How does a small helical protein hold on to a surface that is part oily and part charged? The site here, on a STAS-like domain-containing protein from Levilactobacillus, mixes leucines and a phenylalanine with serines and acidic side chains. A binder has to cover the nonpolar groups while leaving the polar ones with a partner or with water.

The target sequence: MTTINVKDVSEGDVLSPFGGKALGDRILKENENFPVTLDFKDSGSHTSLFFNAMFSVLKGIDDSSIINDIKLINETDLDVDTYRRSRDTFLDKKESTDSHDKL

The starting design, a 90-residue minibinder: SEEKERKKKRLRILLDIAEEAFLEILDEVEKRADLDDDDVLEKEIRRIIKKVFAKYQRKHPKILAGVSKGKVVDDFVKQFMRAIKKYRNN

Folding the sequences together gives this model.
Amino acid sequence: MTTINVKDVSEGDVLSPFGGKALGDRILKENENFPVTLDFKDSGSHTSLFFNAMFSVLKGIDDSSIINDIKLINETDLDVDTYRRSRDTFLDKKESTDSHDKL
Amino acid sequence: SEEKERKKKRLRILLDIAEEAFLEILDEVEKRADLDDDDVLEKEIRRIIKKVFAKYQRKHPKILAGVSKGKVVDDFVKQFMRAIKKYRNN
């Protein structure tokens, strides 16, 4: 279990996918310290580009419970909505791809 | 409250502007070598942000009427310049 400071890791890139990619890379480094908590203190609101890029980095994680167990603290209401949509889209795509591969 | 809900809707629209603008900026950066020049890049980023802002302003004139366009554009330009330069240097 570990807590990641989003503002520090993304270096204030809240609008672009590059901040999200940096956050995803940082989550992967916690491989044996799951579940992780993302602390959005002073980070502001983020775009779907940010979260989509973060989840795209995490596609190598086979265990969906690791993705579902990520906790958010100090997030804005908009971040909750944006994060949830991006996560659900990511998990739907992963599940669909896995079904196709089983043909 | 109605004021809180209006501010939330405004912020959502500003984030949508940022998303659409950044995707267009990336497309141009991948196509155009002249954007390696920081001055050319900044001017193009600013142009695209203004264009996308104007598009959303036509769709949501009342919500965006109270927004300082100049300050929003300047803020987005600063953030996107930093992001693109990091992308290129990595």

The binder meets the target with helices 1 and 4, and each step makes one change to the best design so far. All structures and effects on binding here are computed, reflecting how a model judges the interface, and none is measured.

## Step 1: A18K

What happens with A18K, which puts a long, charged lysine where a helix 1 alanine touches target L15? The change is expected to hurt, and the model no longer places the binder with confidence. There may be little room here for a long side chain or the water its charge needs.

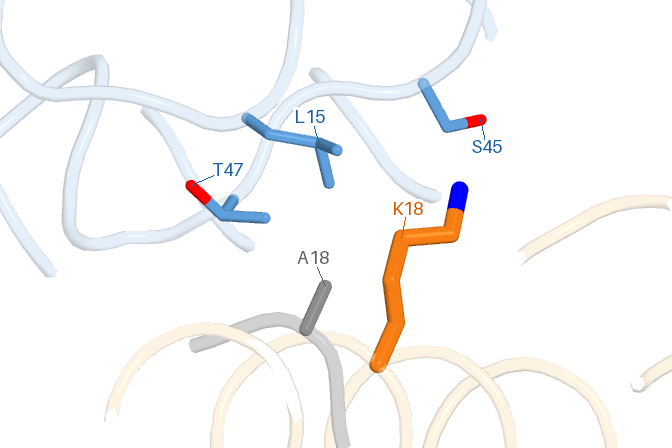
A18K near target L15, S45 and T47, with the old side chain in gray, the new one in orange and target residues in blue. These views use one predicted model apiece and draw its polar contacts as dashes; some don't hold up in repeat predictions, and the text doesn't count them.

## Step 2: Q79R

Binder Q79, on helix 4, also rests against target L15, so how does Q79R fare? It is predicted to be beneficial and is carried forward. The arginine touches the same leucine. Its longer stem could cover L15 more fully, but the contacts alone do not explain the gain.

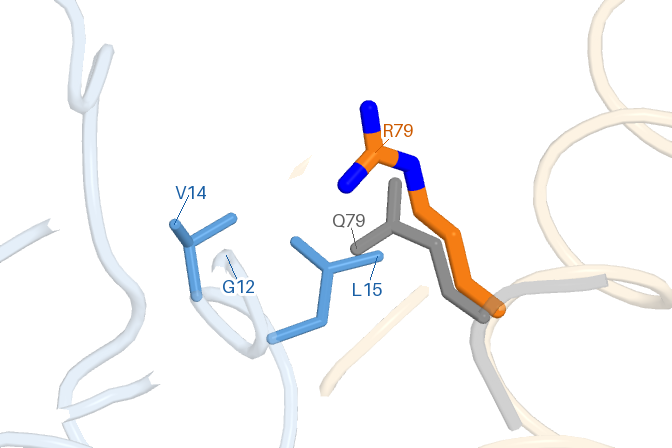
Q79R with target G12, V14 and L15.

## Step 3: F22E

On helix 1, binder F22 nestles among target S16, P17, F18 and L49. What does F22E, an acid in place of the ring, do? It is predicted to be severely damaging, leaving the binding arrangement uncertain. The ring probably fills the center of this largely nonpolar patch, where a carboxylate would shed water and get little in return.

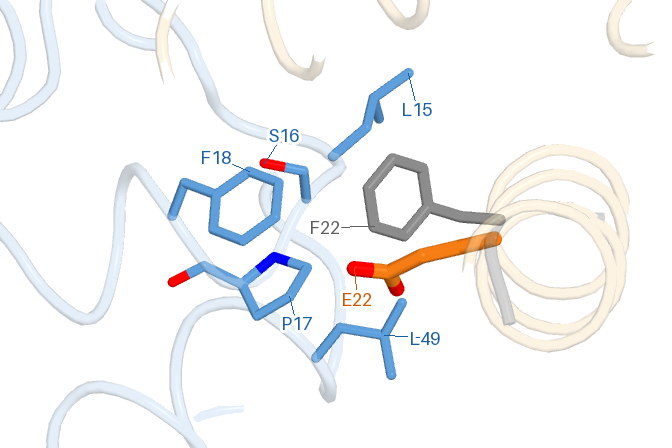
F22E, laid onto the earlier design's pose, with target L15, S16, P17, F18 and L49.

## Step 4: Y87R

Binder Y87 lies against target F18 near the end of helix 4. Can arginine take over in Y87R? The result is a poorer predicted binder, although R87 still reaches F18. Arginine can pair with aromatic rings, but the broad, rigid face of tyrosine likely fits this one better.

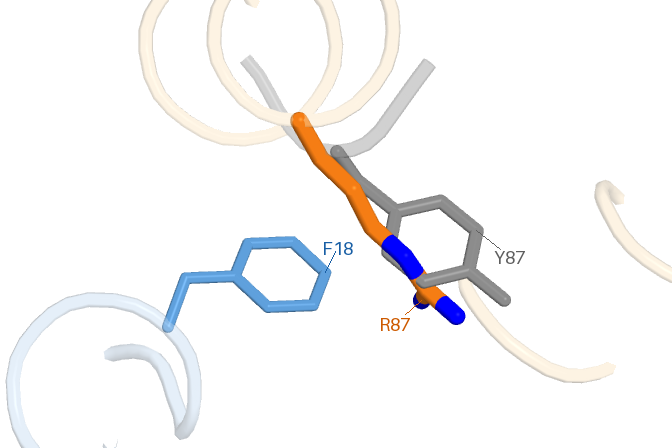
Y87R with target F18.

## Step 5: R12L

Binder R12, on helix 1, touches target L78 and sits close to the like charge of target R85. What comes of removing its charge with R12L? This is expected to hurt badly, and no reliable docking emerges. The contacts do not explain why, since leucine should relieve the repulsion and suit L78. Perhaps this partly polar spot needs arginine's reach or its polar tip.

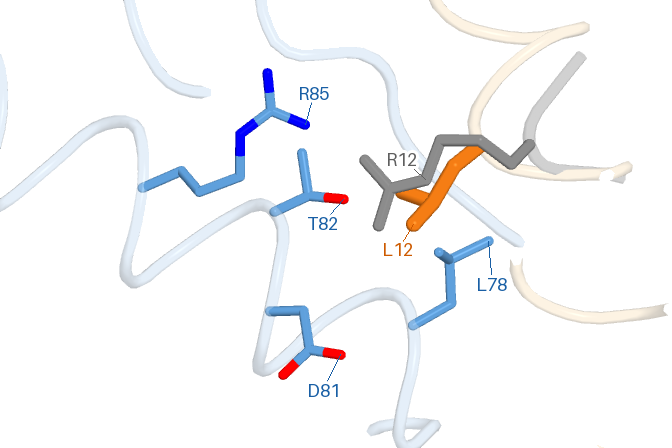
R12L with target L78, D81, T82 and R85.

## Step 6: F80I

Does F80I matter, trading the helix 4 ring that touches target L15 for a branched side chain? It is predicted to be deleterious. I80 keeps that contact and binder E19 gains one with target T47, but binder F76 and R79 lose target L15, and binder A83 loses target F18. The altered shape seems to unsettle how helix 4 sits.

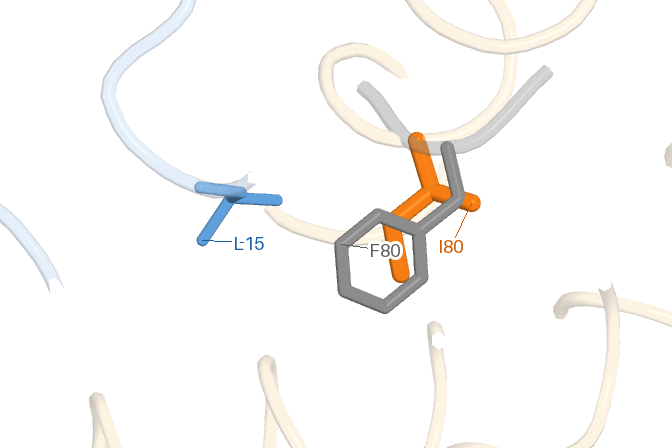
F80I with target L15.

## Step 7: L26F

Binder L26, on helix 1, only grazes target F18. How does the larger, aromatic side chain of L26F do? It gives a far better predicted binder and becomes the best design so far. F26 now rests against F18, so the ring likely closes a gap and buries more nonpolar surface.

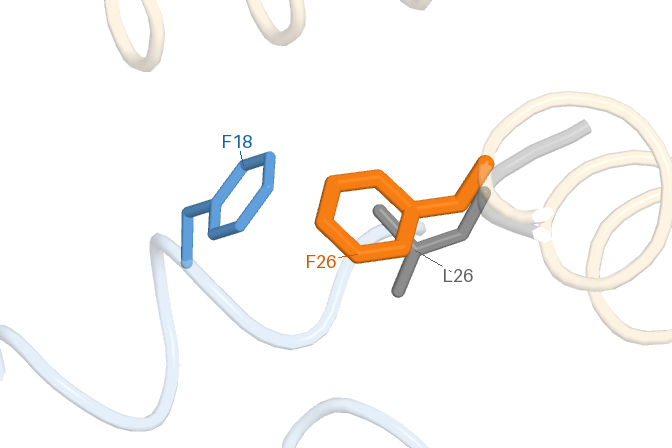
L26F with target F18.

## Step 8: A18I

Back at the binder alanine beside target L15, what about a larger nonpolar residue, A18I? The change is predicted to be highly damaging, and the model cannot settle on a trustworthy complex. With both lysine and isoleucine faring poorly, size looks like the common problem: alanine may be what lets helix 1 come close.

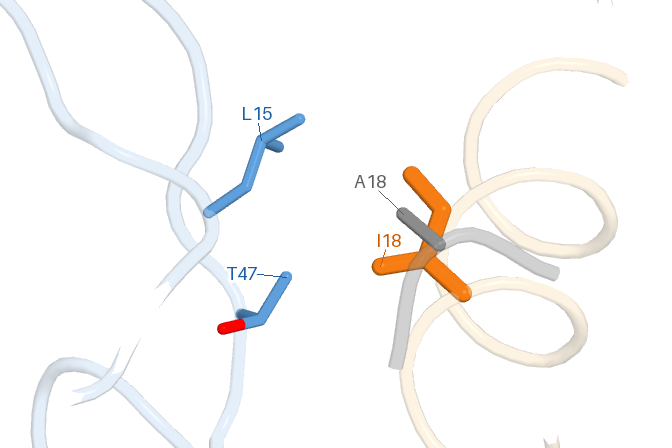
A18I with target L15 and T47.

## Step 9: E19A

Binder E19, on helix 1, lies against target L49; it also hydrogen-bonded to target S48 in the starting design, though no longer. What does trimming it with E19A do? This is predicted to be advantageous and is kept. A19 still touches L49, and binder L15 picks up a contact with target H46. A small nonpolar, helix-favoring residue probably suits the neighboring leucine better than a charge does.

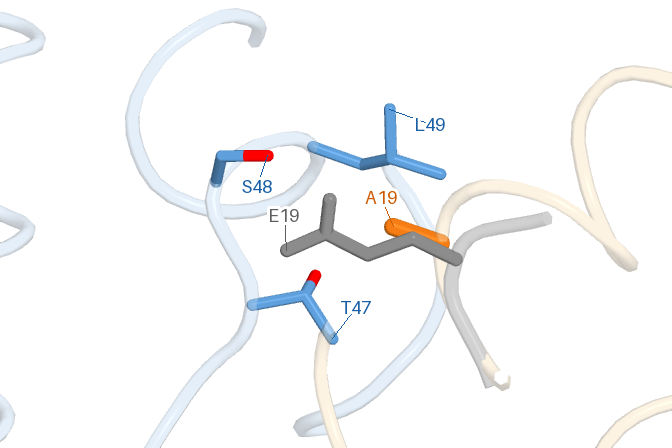
E19A with target T47, S48 and L49.

## Step 10: K8E

Binder K8, on helix 1, leans on target D77 and L78 and forms a salt bridge with target D81. What if K8E reverses the charge? The change is predicted to be roughly neutral and is not adopted. E8 loses those contacts and sits near the like charge of D77, while binder L11 and L15 lose target S45 and L78, respectively. The contacts do not account for so little effect, though exposed salt bridges often contribute only modestly.

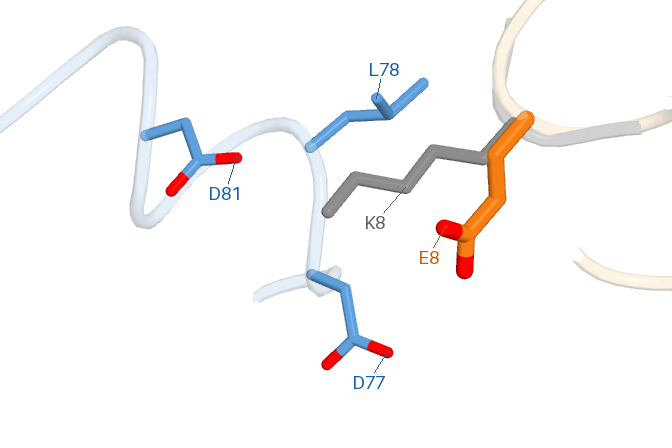
K8E with target D77, L78 and D81.

## Step 11: V67A

Binder V67 sits in a loop, with no lasting target contact. Does V67A register? Predicted binding is essentially unchanged, and valine stays. A67 is also away from the target, which likely explains the result, although binder L11 loses its contact with target S45.

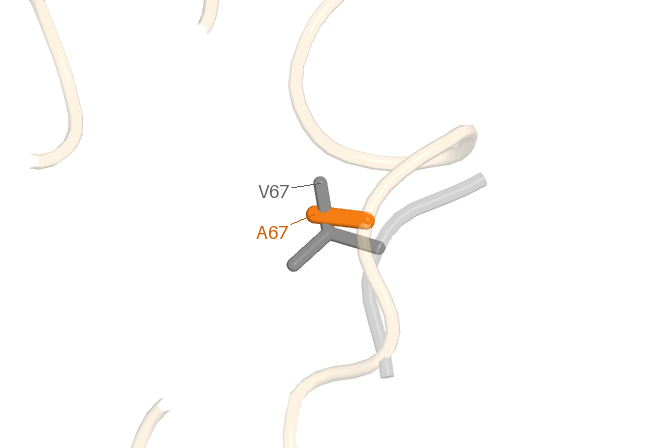
V67A, with no target residue close enough to be drawn.

## Step 12: E20A

What about E20A, at a helix 1 position with no consistent contact with the target? It is predicted to be tolerated, without a gain, so E20 remains. The alanine makes no steady contact either, and a salt bridge between binder K4 and target D77 drops out. Neither that bridge nor the charge at position 20 appears to count for much.

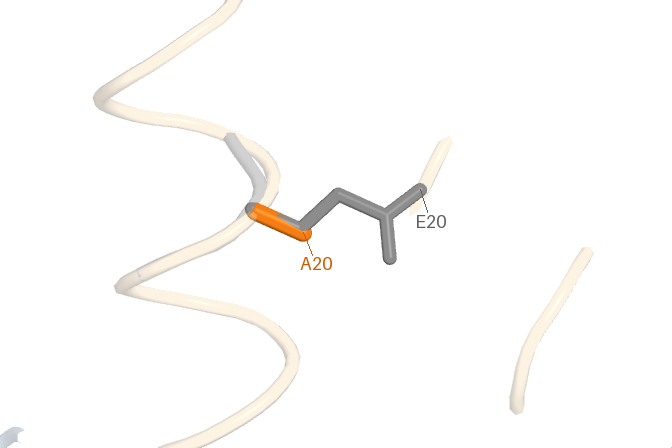
E20A, with no target residue near enough to show.

## Step 13: L23W

Binder L23, on helix 1, meets target L49. How does the bulky ring system of L23W fare there? It is expected to hurt. W23 still touches L49 and adds no new partner, so the extra bulk may simply fit less well than leucine.

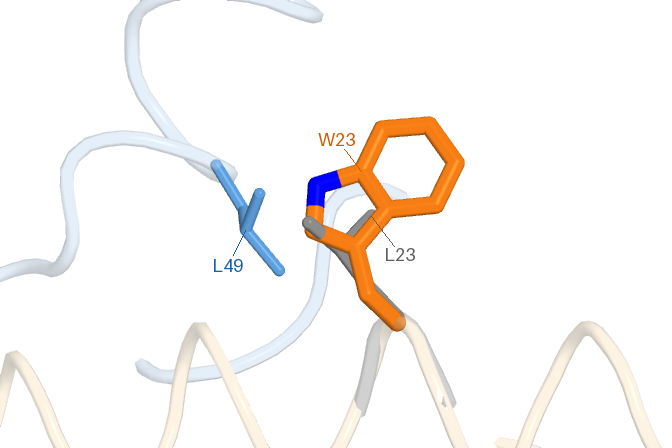
L23W with target L49.

## Step 14: R82K

On helix 4, binder R82 just brushes target E11. Does R82K, a shorter side chain with the same charge, make a difference? The prediction hardly moves, and arginine is retained. K82 has no persistent target contact, suggesting that the glancing one was worth little.

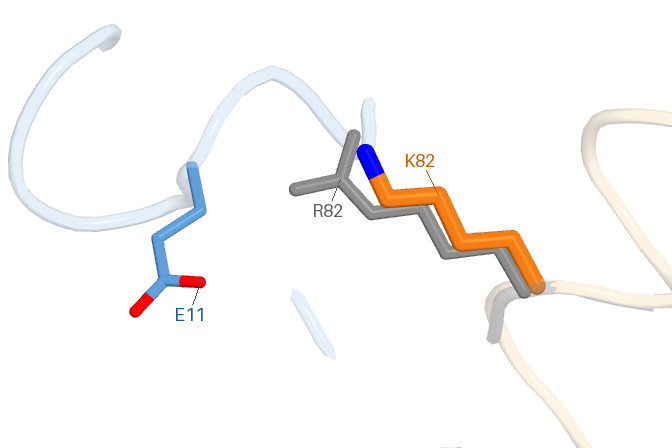
R82K with target E11.

## Step 15: F80H

Binder F80 still lies against target L15. What does the smaller, more polar ring of F80H do? It is predicted to be about neutral, and phenylalanine stays. H80 keeps the contact, binder A19 gains target T47, and binder L15 loses target H46. Set beside the isoleucine result, this suggests that a flat ring matters more here than oiliness.

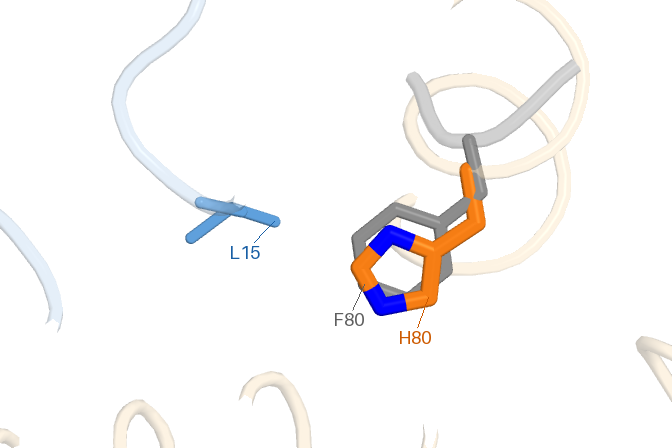
F80H with target L15.

## Step 16: A19S

How does A19S fare, adding a hydroxyl to the binder alanine that touches target L49? It makes a poorer predicted binder, even though the contact survives. Alanine has now outdone both glutamate and serine, consistent with a preference for a nonpolar side chain here. Serine's lower tendency to form helices may also contribute.

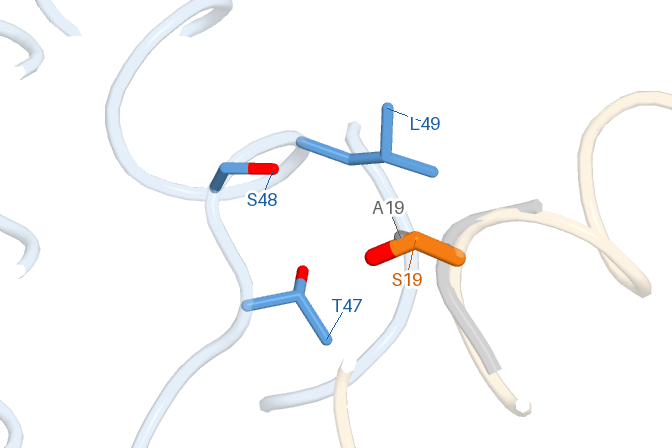
A19S with target T47, S48 and L49.

## Step 17: F26E

Binder F26 rests against target F18, so what follows from F26E? The change is predicted to be deleterious. E26 makes no lasting target contact, and farther along helix 1, binder L11 and L15 lose target S45 and L78, respectively. Together with the leucine result, this implies that F18 is best met by a large nonpolar face.

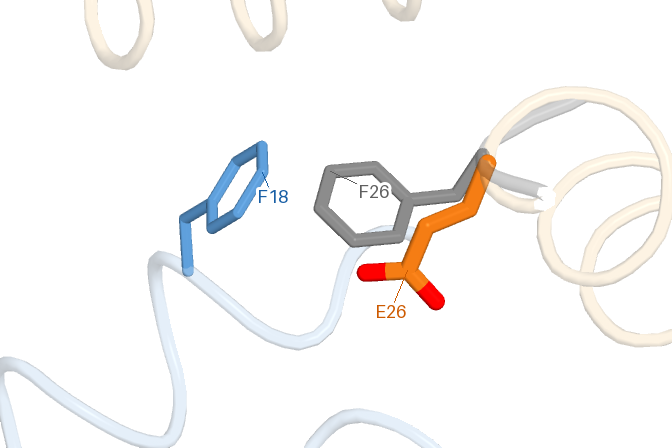
F26E with target F18.

## What this target wants

The best design overall carries Q79R, L26F and E19A. It is a far better predicted binder than the start, and its interface is modelled with confidence.

The final sequence: SEEKERKKKRLRILLDIAAEAFLEIFDEVEKRADLDDDDVLEKEIRRIIKKVFAKYQRKHPKILAGVSKGKVVDDFVKRFMRAIKKYRNN

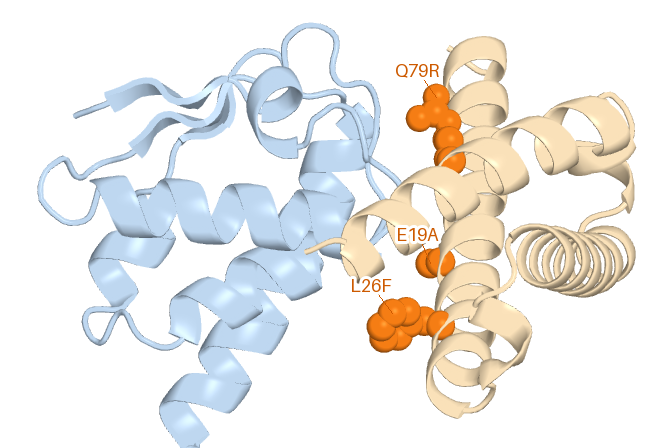
The whole final complex, with the target in pale blue, the binder in pale orange and the side chains that differ from the start as orange spheres.

The predictions favor aromatic cover for the patch around target F18. Binder F22 sits at its center, also reaching target P17 and L49, with binder F26 and Y87 alongside. A charged replacement is expected to hurt at each of these positions.

Around target L15, they favor a small alanine at binder position 18, arginine over glutamine at 79, and a flat ring at 80, where histidine is tolerated and isoleucine does worse. Beside target L49, they favor modest nonpolar side chains: alanine at 19 and leucine at 23. Extra bulk at 18 or 23 and polar groups at 19 are best avoided.

Toward target L78, the predictions strongly favor keeping binder R12 over leucine, for reasons that remain unclear. Binder L11 and L15 also touch this region, but were never varied. The salt bridges of binder K4 and K8 appear less important, and the changes tried at 20, 67 and 82 matter little. Overall, the predictions favor a close nonpolar fit around target L15, F18 and L49, with each side chain sized to the space available.